A nanobody against YhbY, one swap at a time

The starting design is a 117-residue nanobody that sits against a helical face of its target, using all three CDR loops and part of its framework. The target is YhbY, a ribosome assembly RNA-binding protein from Lactobacillaceae, and the sequence shown may be one domain of it. All structures and outcomes here are predictions from a structural model, plausible but untested by experiment.

Target sequence: MKLTGKQKRFLRARANRLRPIFEIGKNGPSAVWLTEIQRALASRELIKVNVLQNSATSLADIQTYIETNSDVVVVQTIGKTLILFKPSNHQNHQEISKKVFSI

Starting design: QVQLQESGGGLVQPGGSLRLSCAASGSISSFDSMGWYRQAPGKQRELVAAILRKGGIGYADSVKGRFTISRDNAKNTVYLQMNSLKPEDTAVYYCTADSPRRGVEYWGQGTQVTVSS

Co-folded model of the target and the binder:
């Protein structure tokens, strides 16, 4: 999925108030981690992930892992955070996707 | 609608092995992931192994090196080989799958694994 610049700006603005709910430490990303990420996105559509200082995995490698192994969109990497987006197929959890795709 | 059915649980001594199976009533090739959760009494459930649609595999630190997840798409079945079992592995093990079309988690009924001397 490709997002326009306007769509990315909307998602970044929405993400400013989010607290990170996932972290990546010394063990890096994994299929267990990404499965839990995707389950969170099914209800939240937009989340933040922190990369801890003890991580041996670069932001670029984490982004590549996510994009290679899923349909999750990496909206932005900022400092030690990633902003992740995936539209929900749950009718009750589509607030963000409905707004972003109307832009 | 997909149904998941686990089998292979039981009582085993520490250091022993069990192989869990999870048979799906339909094709598993389209799920974003399949995996195994476990839940011991009074504890939160823990995702211990997962296999992604594109084949990536991962494990929780607590089971890494001892558990192996595998998938047979022709049989619509996911397996969990559990070796070097410890009393801490005692739990109900649930097979789960994530469907991209429904945005829904599917869960099996669970199978009890008890590791006791």
């Amino acid at each position: 999925m490709k997002l326009t610049g306007k769509q990315k700006r909307f998602l970044r603005a929405r993400a400013n108030r989010l607290r990170p709910i996932f972290e990546i430490g010394k063990n890096g990303p994994s299929a267990v981690w990404l499965t839990e990420i995707q389950r969170a996105l099914a209800s939240r559509e937009l989340i933040k992930v922190n990369v801890l200082q003890n991580s041996a995995t670069s932001l670029a490698d984490i982004q590549t892992y996510i994009e290679t192994n899923s349909d999750v969109v990496v909206v932005q990497t900022i400092g030690k955070t990633l902003i992740l987006f995936k539209p929900s197929n749950h009718q009750n959890h589509q607030e963000i996707s409905k707004k972003v795709f109307s832009i | 609608q997909v149904q998941l059915q686990e089998s292979g649980g039981g009582l085993v001594q520490p250091g022993g092995s069990l192989r869990l199976s999870c048979a799906a009533s339909g094709s598993i090739s389209s799920f974003d992931s399949m995996g195994w959760y476990r839940q011991a009494p009074g504890k939160q459930r823990e995702l211990v192994a997962a296999i992604l649609r594109k084949g990536g595999i991962g494990y929780a630190d607590s089971v890494k090196g001892r558990f192996t997840i595998s998938r047979d798409n022709a049989k619509n079945t996911v397996y969990l080989q559990m070796n070097s079992l410890k009393p801490e592995d005692t739990a109900v093990y649930y097979c789960t799958a994530d469907s991209p079309r429904r945005g829904v988690e599917y869960w099996g009924q669970g199978t009890q694994v008890t590791v006791s001397s």

Residues are numbered sequentially along each chain, not by an antibody scheme. The binder's Leu47, Ala50 and Leu52 cover a patch formed by the target's Ala31, Val32, Thr35 and Asn69, while Ser33 in CDR1 hydrogen-bonds to that same Thr35. The target's Arg39 takes hydrogen bonds from the binder's Tyr37 and Thr96 and forms salt bridges with its Asp98 and Glu105. Around the edges, the binder's Asp32, Arg53, Lys54 and Asp61 meet the target's Lys86, Asp71, Thr68 and Asn27, respectively. The CDR3 backbone reaches a target loop at Asn89 and His90.

Each mutant carries one swap in the binder and is compared with the reference, the best design so far. At first, the reference is the starting design.

1. D32S changes a CDR1 aspartate that forms a salt bridge with the target's Lys86 but also lies near the like charge of its Asp71. Predicted binding is about the same, and the reference stays. Serine only grazes the target's Gln38. Elsewhere, the binder's Ser33 loses its packing on Thr35, while its Tyr37 and Arg102 gain hydrogen bonds to the target's Glu36 and Asn89. Removing the charge takes away an attraction and a repulsion together, and the two may roughly cancel.

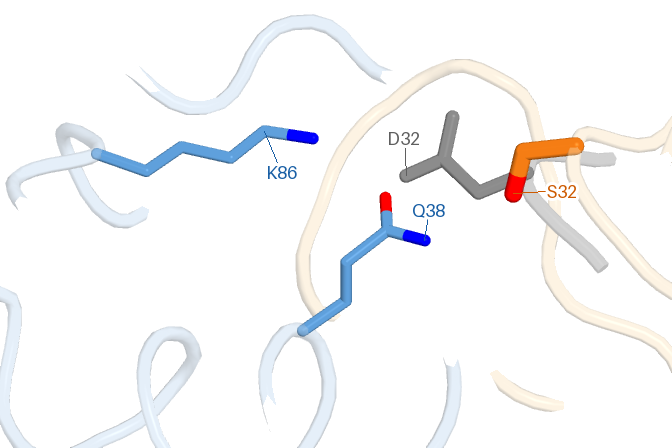
D32S with the target's Gln38 and Lys86; in the close-ups, the old side chain is gray, the new one orange and the target's residues blue. Here and below, any dashes link polar atoms that lie close in one sampled model; the text goes by what most predictions agree on, which may be fewer bonds.

2. G58L puts a branched hydrophobic side chain on a CDR2 glycine that lightly touches the target's Ala31 and Val32. The result is a large predicted loss. The model cannot place this mutant on the target with confidence, so there are no new contacts to read. Leucine might seem a match for two nonpolar neighbors, but a glycine this close to a helix may leave no room for it.

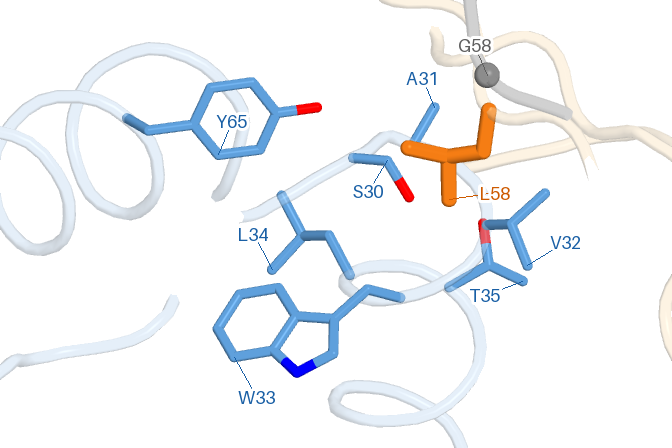
G58L laid onto the earlier design's pose, with the target's Ser30, Ala31, Val32, Trp33, Leu34, Thr35 and Tyr65.

3. G58P replaces the same glycine, next to Ala31 and Val32, with a compact ring. This mutant is predicted to bind far worse, again with no reliable binding mode. Proline is smaller than leucine, but it still adds bulk, and it also restricts the backbone and removes an amide hydrogen. Either crowding or a distorted CDR2 could be responsible.

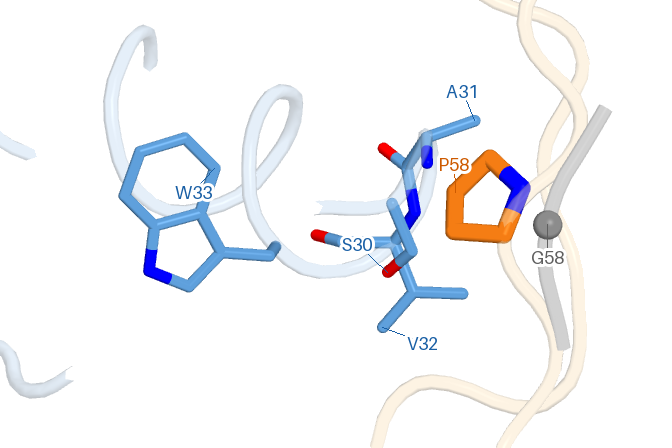
G58P laid onto the earlier design's pose, with the target's Ser30, Ala31, Val32 and Trp33.

4. G58D brings a short, charged side chain to that light contact with Ala31 and Val32. It is a much poorer predicted binder, and its placement is uncertain. A carboxylate is costly to bury against nonpolar groups, but three very different side chains have now fared alike. The simplest inference is that position 58 needs glycine's small size or its backbone freedom.

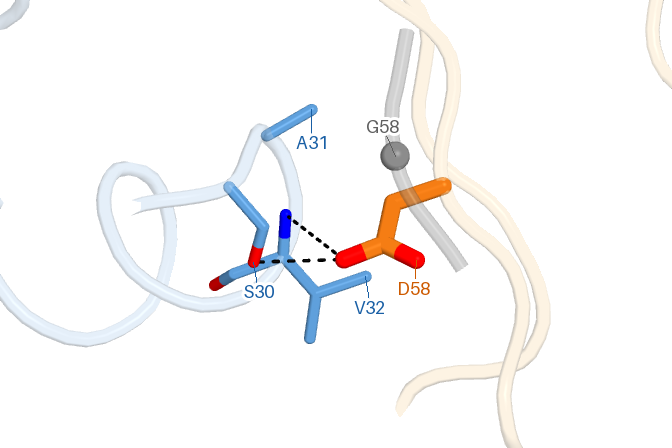
G58D with the target's Ser30, Ala31 and Val32.

5. I57T alters the neighboring CDR2 residue, an isoleucine that just brushes the target's Ala31. The mutant is predicted to bind better and becomes the reference. Threonine brushes Ala31 in the same way, so the contacts do not explain the gain. It keeps isoleucine's branched shape while being smaller and more polar, which may suit a position that the target hardly covers.

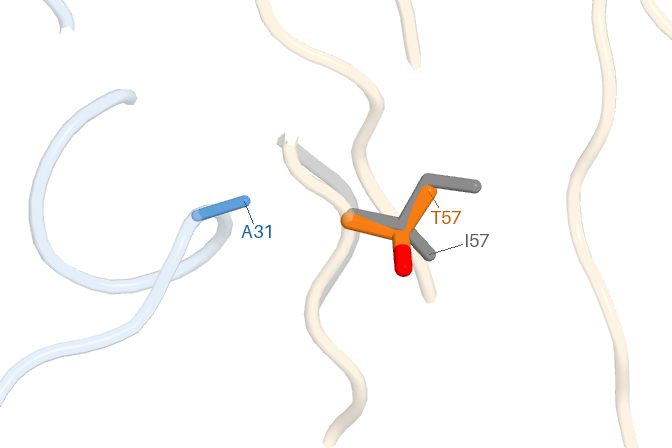
I57T with the target's Ala31.

6. S33V swaps out the CDR1 serine that packs against the target's Thr35 and hydrogen-bonds to it. A large predicted loss follows, and no dependable complex emerges. Valine has no hydroxyl for the hydrogen bond, and it branches close to the backbone. The missing bond and the extra width could each matter here, and this swap cannot separate them.

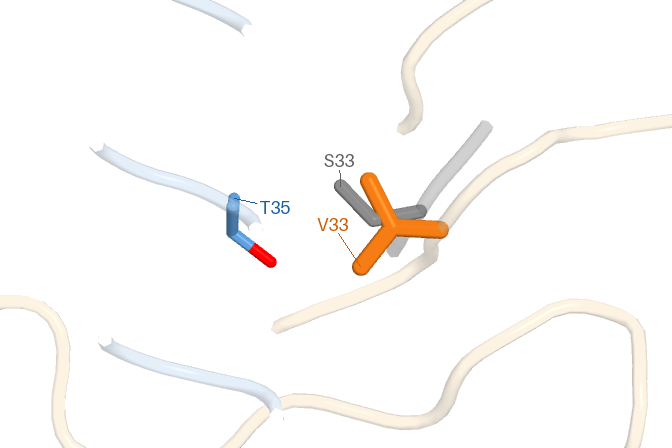
S33V with the target's Thr35.

7. E105R reverses a charge in CDR3. The glutamate has no persistent target contact in the current reference, although it pairs with the target's Arg39 in the starting design. The mutant is predicted to bind much worse and finds no convincing position on the target. The likely cause is a new positive charge within reach of Arg39. A residue without a steady partner can still shape the electrostatics of an interface.

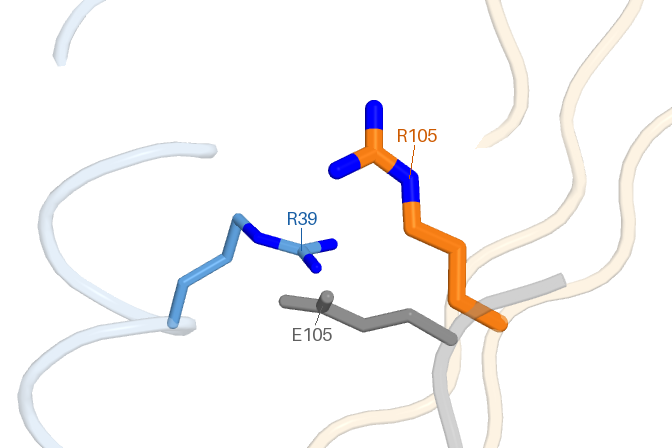
E105R with the target's Arg39.

8. G103T adds a side chain to a CDR3 glycine that makes no lasting contact with the target in the reference. This is a poorer predicted binder. Threonine packs against the target's Asn89, and the backbone of the binder's Arg101 gains a hydrogen bond to that residue. However, the binder's Asp32 loses its packing on Gln38, and its Arg53 loses the salt bridge with Asp71. A less flexible loop may shift the whole binder, so that new contacts come at the expense of others.

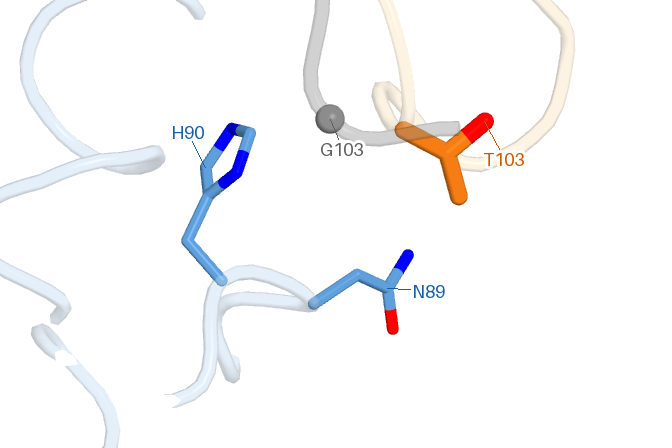
G103T with the target's Asn89 and His90.

9. D98N neutralizes the CDR3 aspartate that packs against the target's Arg39 and forms a salt bridge with it. Predicted binding is essentially unchanged, so the swap is not kept. Asparagine leaves Arg39 and only skims the target's Thr35. Meanwhile, the binder's Tyr37 gains a hydrogen bond to Glu36, and its Arg101 backbone gains one to Asn89. These may compensate, or the salt bridge may be worth less than it looks. Losing a negative charge near Arg39 seems easier to tolerate than introducing a positive one.

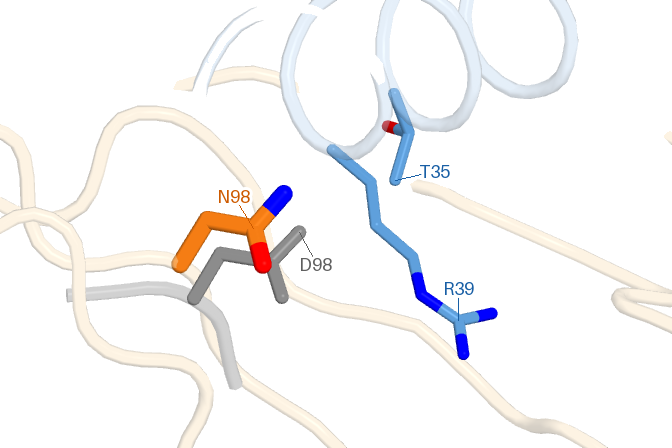
D98N with the target's Thr35 and Arg39.

10. P100G removes the ring from a CDR3 proline whose backbone hydrogen-bonds to the target's Asn89. The outcome is a predicted loss. Glycine keeps that hydrogen bond, so the contacts offer no explanation. With no side chain at this position, the loop is probably floppier and more costly to hold in its bound shape.

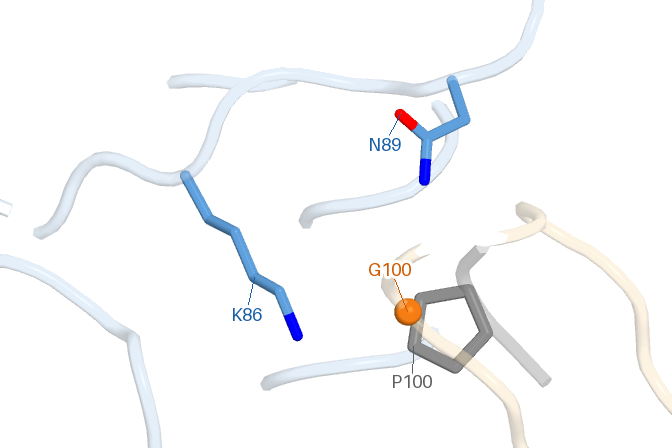
P100G with the target's Lys86 and Asn89.

11. G56P places proline at a CDR2 glycine that makes only glancing contact with the target's Ala31. This mutant is a better predicted binder and becomes the reference, carrying G56P/I57T. The ring packs against the target's Asn69, and the salt bridge with the target's Asp71 passes from the binder's Arg53 to its Arg101. Added packing and a stiffer loop probably both help. Compare position 58: two nearby glycines respond in opposite ways to the same swap.

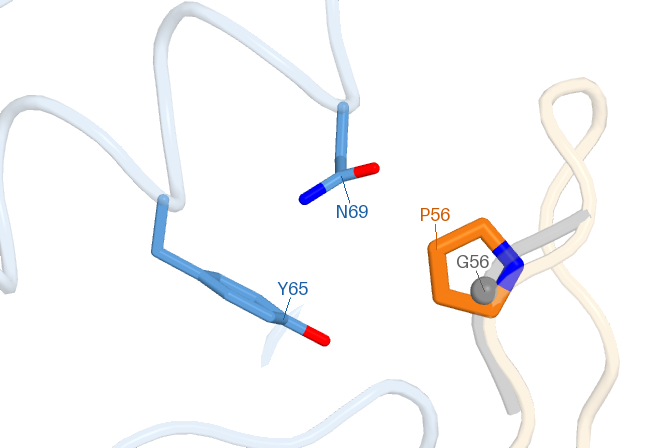
G56P with the target's Tyr65 and Asn69.

12. S33W returns to the serine that packs on and hydrogen-bonds to the target's Thr35, this time with the largest side chain. The predicted loss is large, and the model settles on no trustworthy arrangement. Tryptophan and valine differ greatly in shape, but both are bigger than serine and lack its hydroxyl. Together they suggest a tight site that favors a small hydrogen-bonding residue.

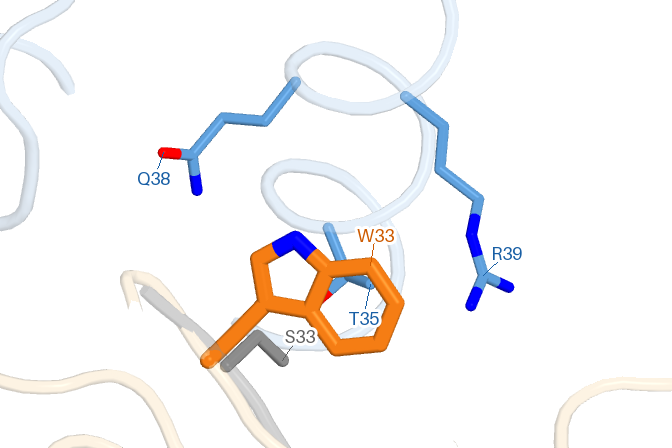
S33W with the target's Thr35, Gln38 and Arg39.

13. T96K replaces a threonine at the base of CDR3 that hydrogen-bonds to the target's Arg39. The mutant is predicted to bind far worse, and how it would sit is unclear. Lysine removes a hydroxyl that can accept a hydrogen bond from arginine and substitutes a long, positively charged chain. As with E105R, repulsion from Arg39 is a likely cause, though crowding may contribute.

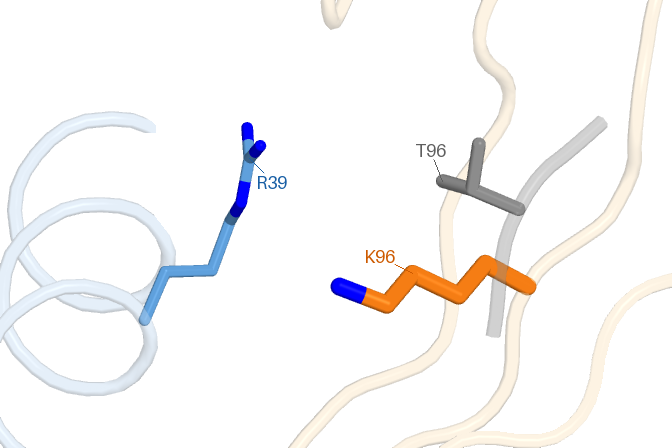
T96K with the target's Arg39.

14. D32Y puts an aromatic ring in place of the aspartate that, in this reference, packs on the target's Gln38, pairs with Lys86 and lies near Asp71. It is a far poorer predicted binder. The local contacts look attractive: tyrosine packs against Gln38 and Asp71 and hydrogen-bonds to the latter. The binder's Gly103 and Glu105 also regain contacts with His90 and Arg39. But its Arg101 loses the salt bridge with Asp71 and its packing on the target's Lys86 and Pro87. Since the earlier serine mutant gives up the same charge without penalty, the likelier problem is that the bulky ring displaces Arg101.

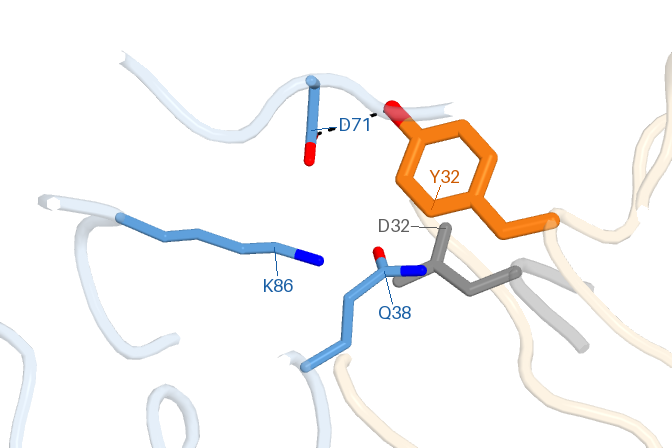
D32Y with the target's Gln38, Asp71 and Lys86.

15. R101I changes that CDR3 arginine directly. Besides pairing with the target's Asp71, it lies along the loop from Lys86 to Asn89 and makes hydrogen bonds involving the backbone with Ser88 and Asn89. The mutant is predicted to bind worse. Isoleucine scarcely reaches Asn89, and the binder's neighboring Arg102 loses its hold on Asn89 and His90. A restored salt bridge between the binder's Glu105 and Arg39 does not make up the difference. Arginine's length and charge appear to help hold CDR3 against this polar loop.

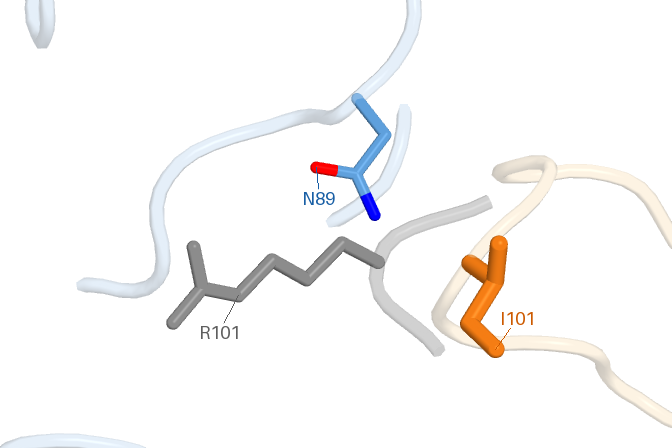
R101I and the target's Asn89, with the old binder laid onto the new pose.

16. P100F gives an aromatic side chain to the proline whose backbone hydrogen-bonds to the target's Asn89. The swap brings a predicted gain and is kept. Phenylalanine packs against the target's Thr35, Gln38 and Arg39, and its backbone hydrogen-bonds to Lys86, while the binder's Gly103 takes up a backbone hydrogen bond to Asn89. The binder's Asp32 moves away from both Lys86 and Asp71, and its Asp98 stops packing on Arg39 but keeps the salt bridge. Even polar side chains have nonpolar carbons for a ring to rest on. That packing probably repays the loss of proline's rigidity, which glycine cannot do.

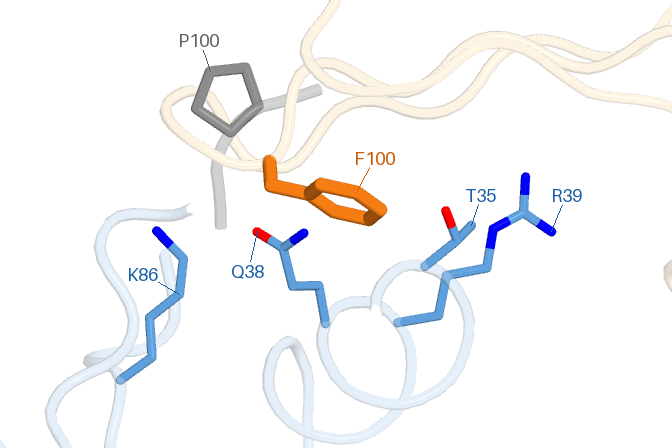
P100F with the target's Thr35, Gln38, Arg39 and Lys86.

The best design overall is G56P/I57T/P100F. It is predicted to bind far better than the starting design, and its interface is modelled with confidence.

Final design: QVQLQESGGGLVQPGGSLRLSCAASGSISSFDSMGWYRQAPGKQRELVAAILRKGPTGYADSVKGRFTISRDNAKNTVYLQMNSLKPEDTAVYYCTADSFRRGVEYWGQGTQVTVSS

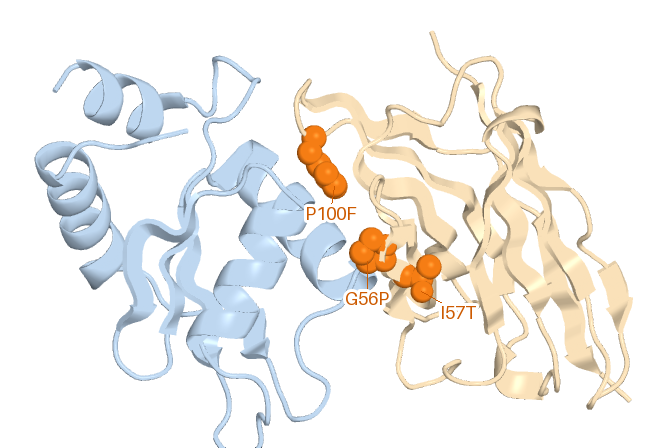
The whole final complex, with the target in pale blue, the binder in pale orange and the side chains that differ from the start as orange spheres.

What this target wants from a binder, as the predictions have it, is a close fit along the helix running from its Ala31 to Arg39. In the final design, the binder's Leu47, Ala50 and Leu52 supply nonpolar cover for Ala31 and Val32. The predictions favor glycine at binder position 58, a small hydroxyl-bearing serine at 33 facing Thr35, and an aromatic ring at 100 lying across Thr35, Gln38 and Arg39. The target's Arg39 is best met by hydrogen-bond acceptors and acids, here the binder's Tyr37, Asp98 and Glu105, although the charge at 98 appears dispensable.

At the edges, the predictions favor proline at binder position 56, threonine at 57 and a flexible glycine at 103. They also prefer arginine to isoleucine at 101, although its contacts are not among the steady ones in the final design. The binder's Lys54 and Asp61 keep their hydrogen bonds to the target's Thr68 and Asn27, but neither is varied here. The swaps to avoid are those that bring positive charge near Arg39 at positions 96 or 105, add bulk at 32, 33 or 58, or strip the side chain from position 100.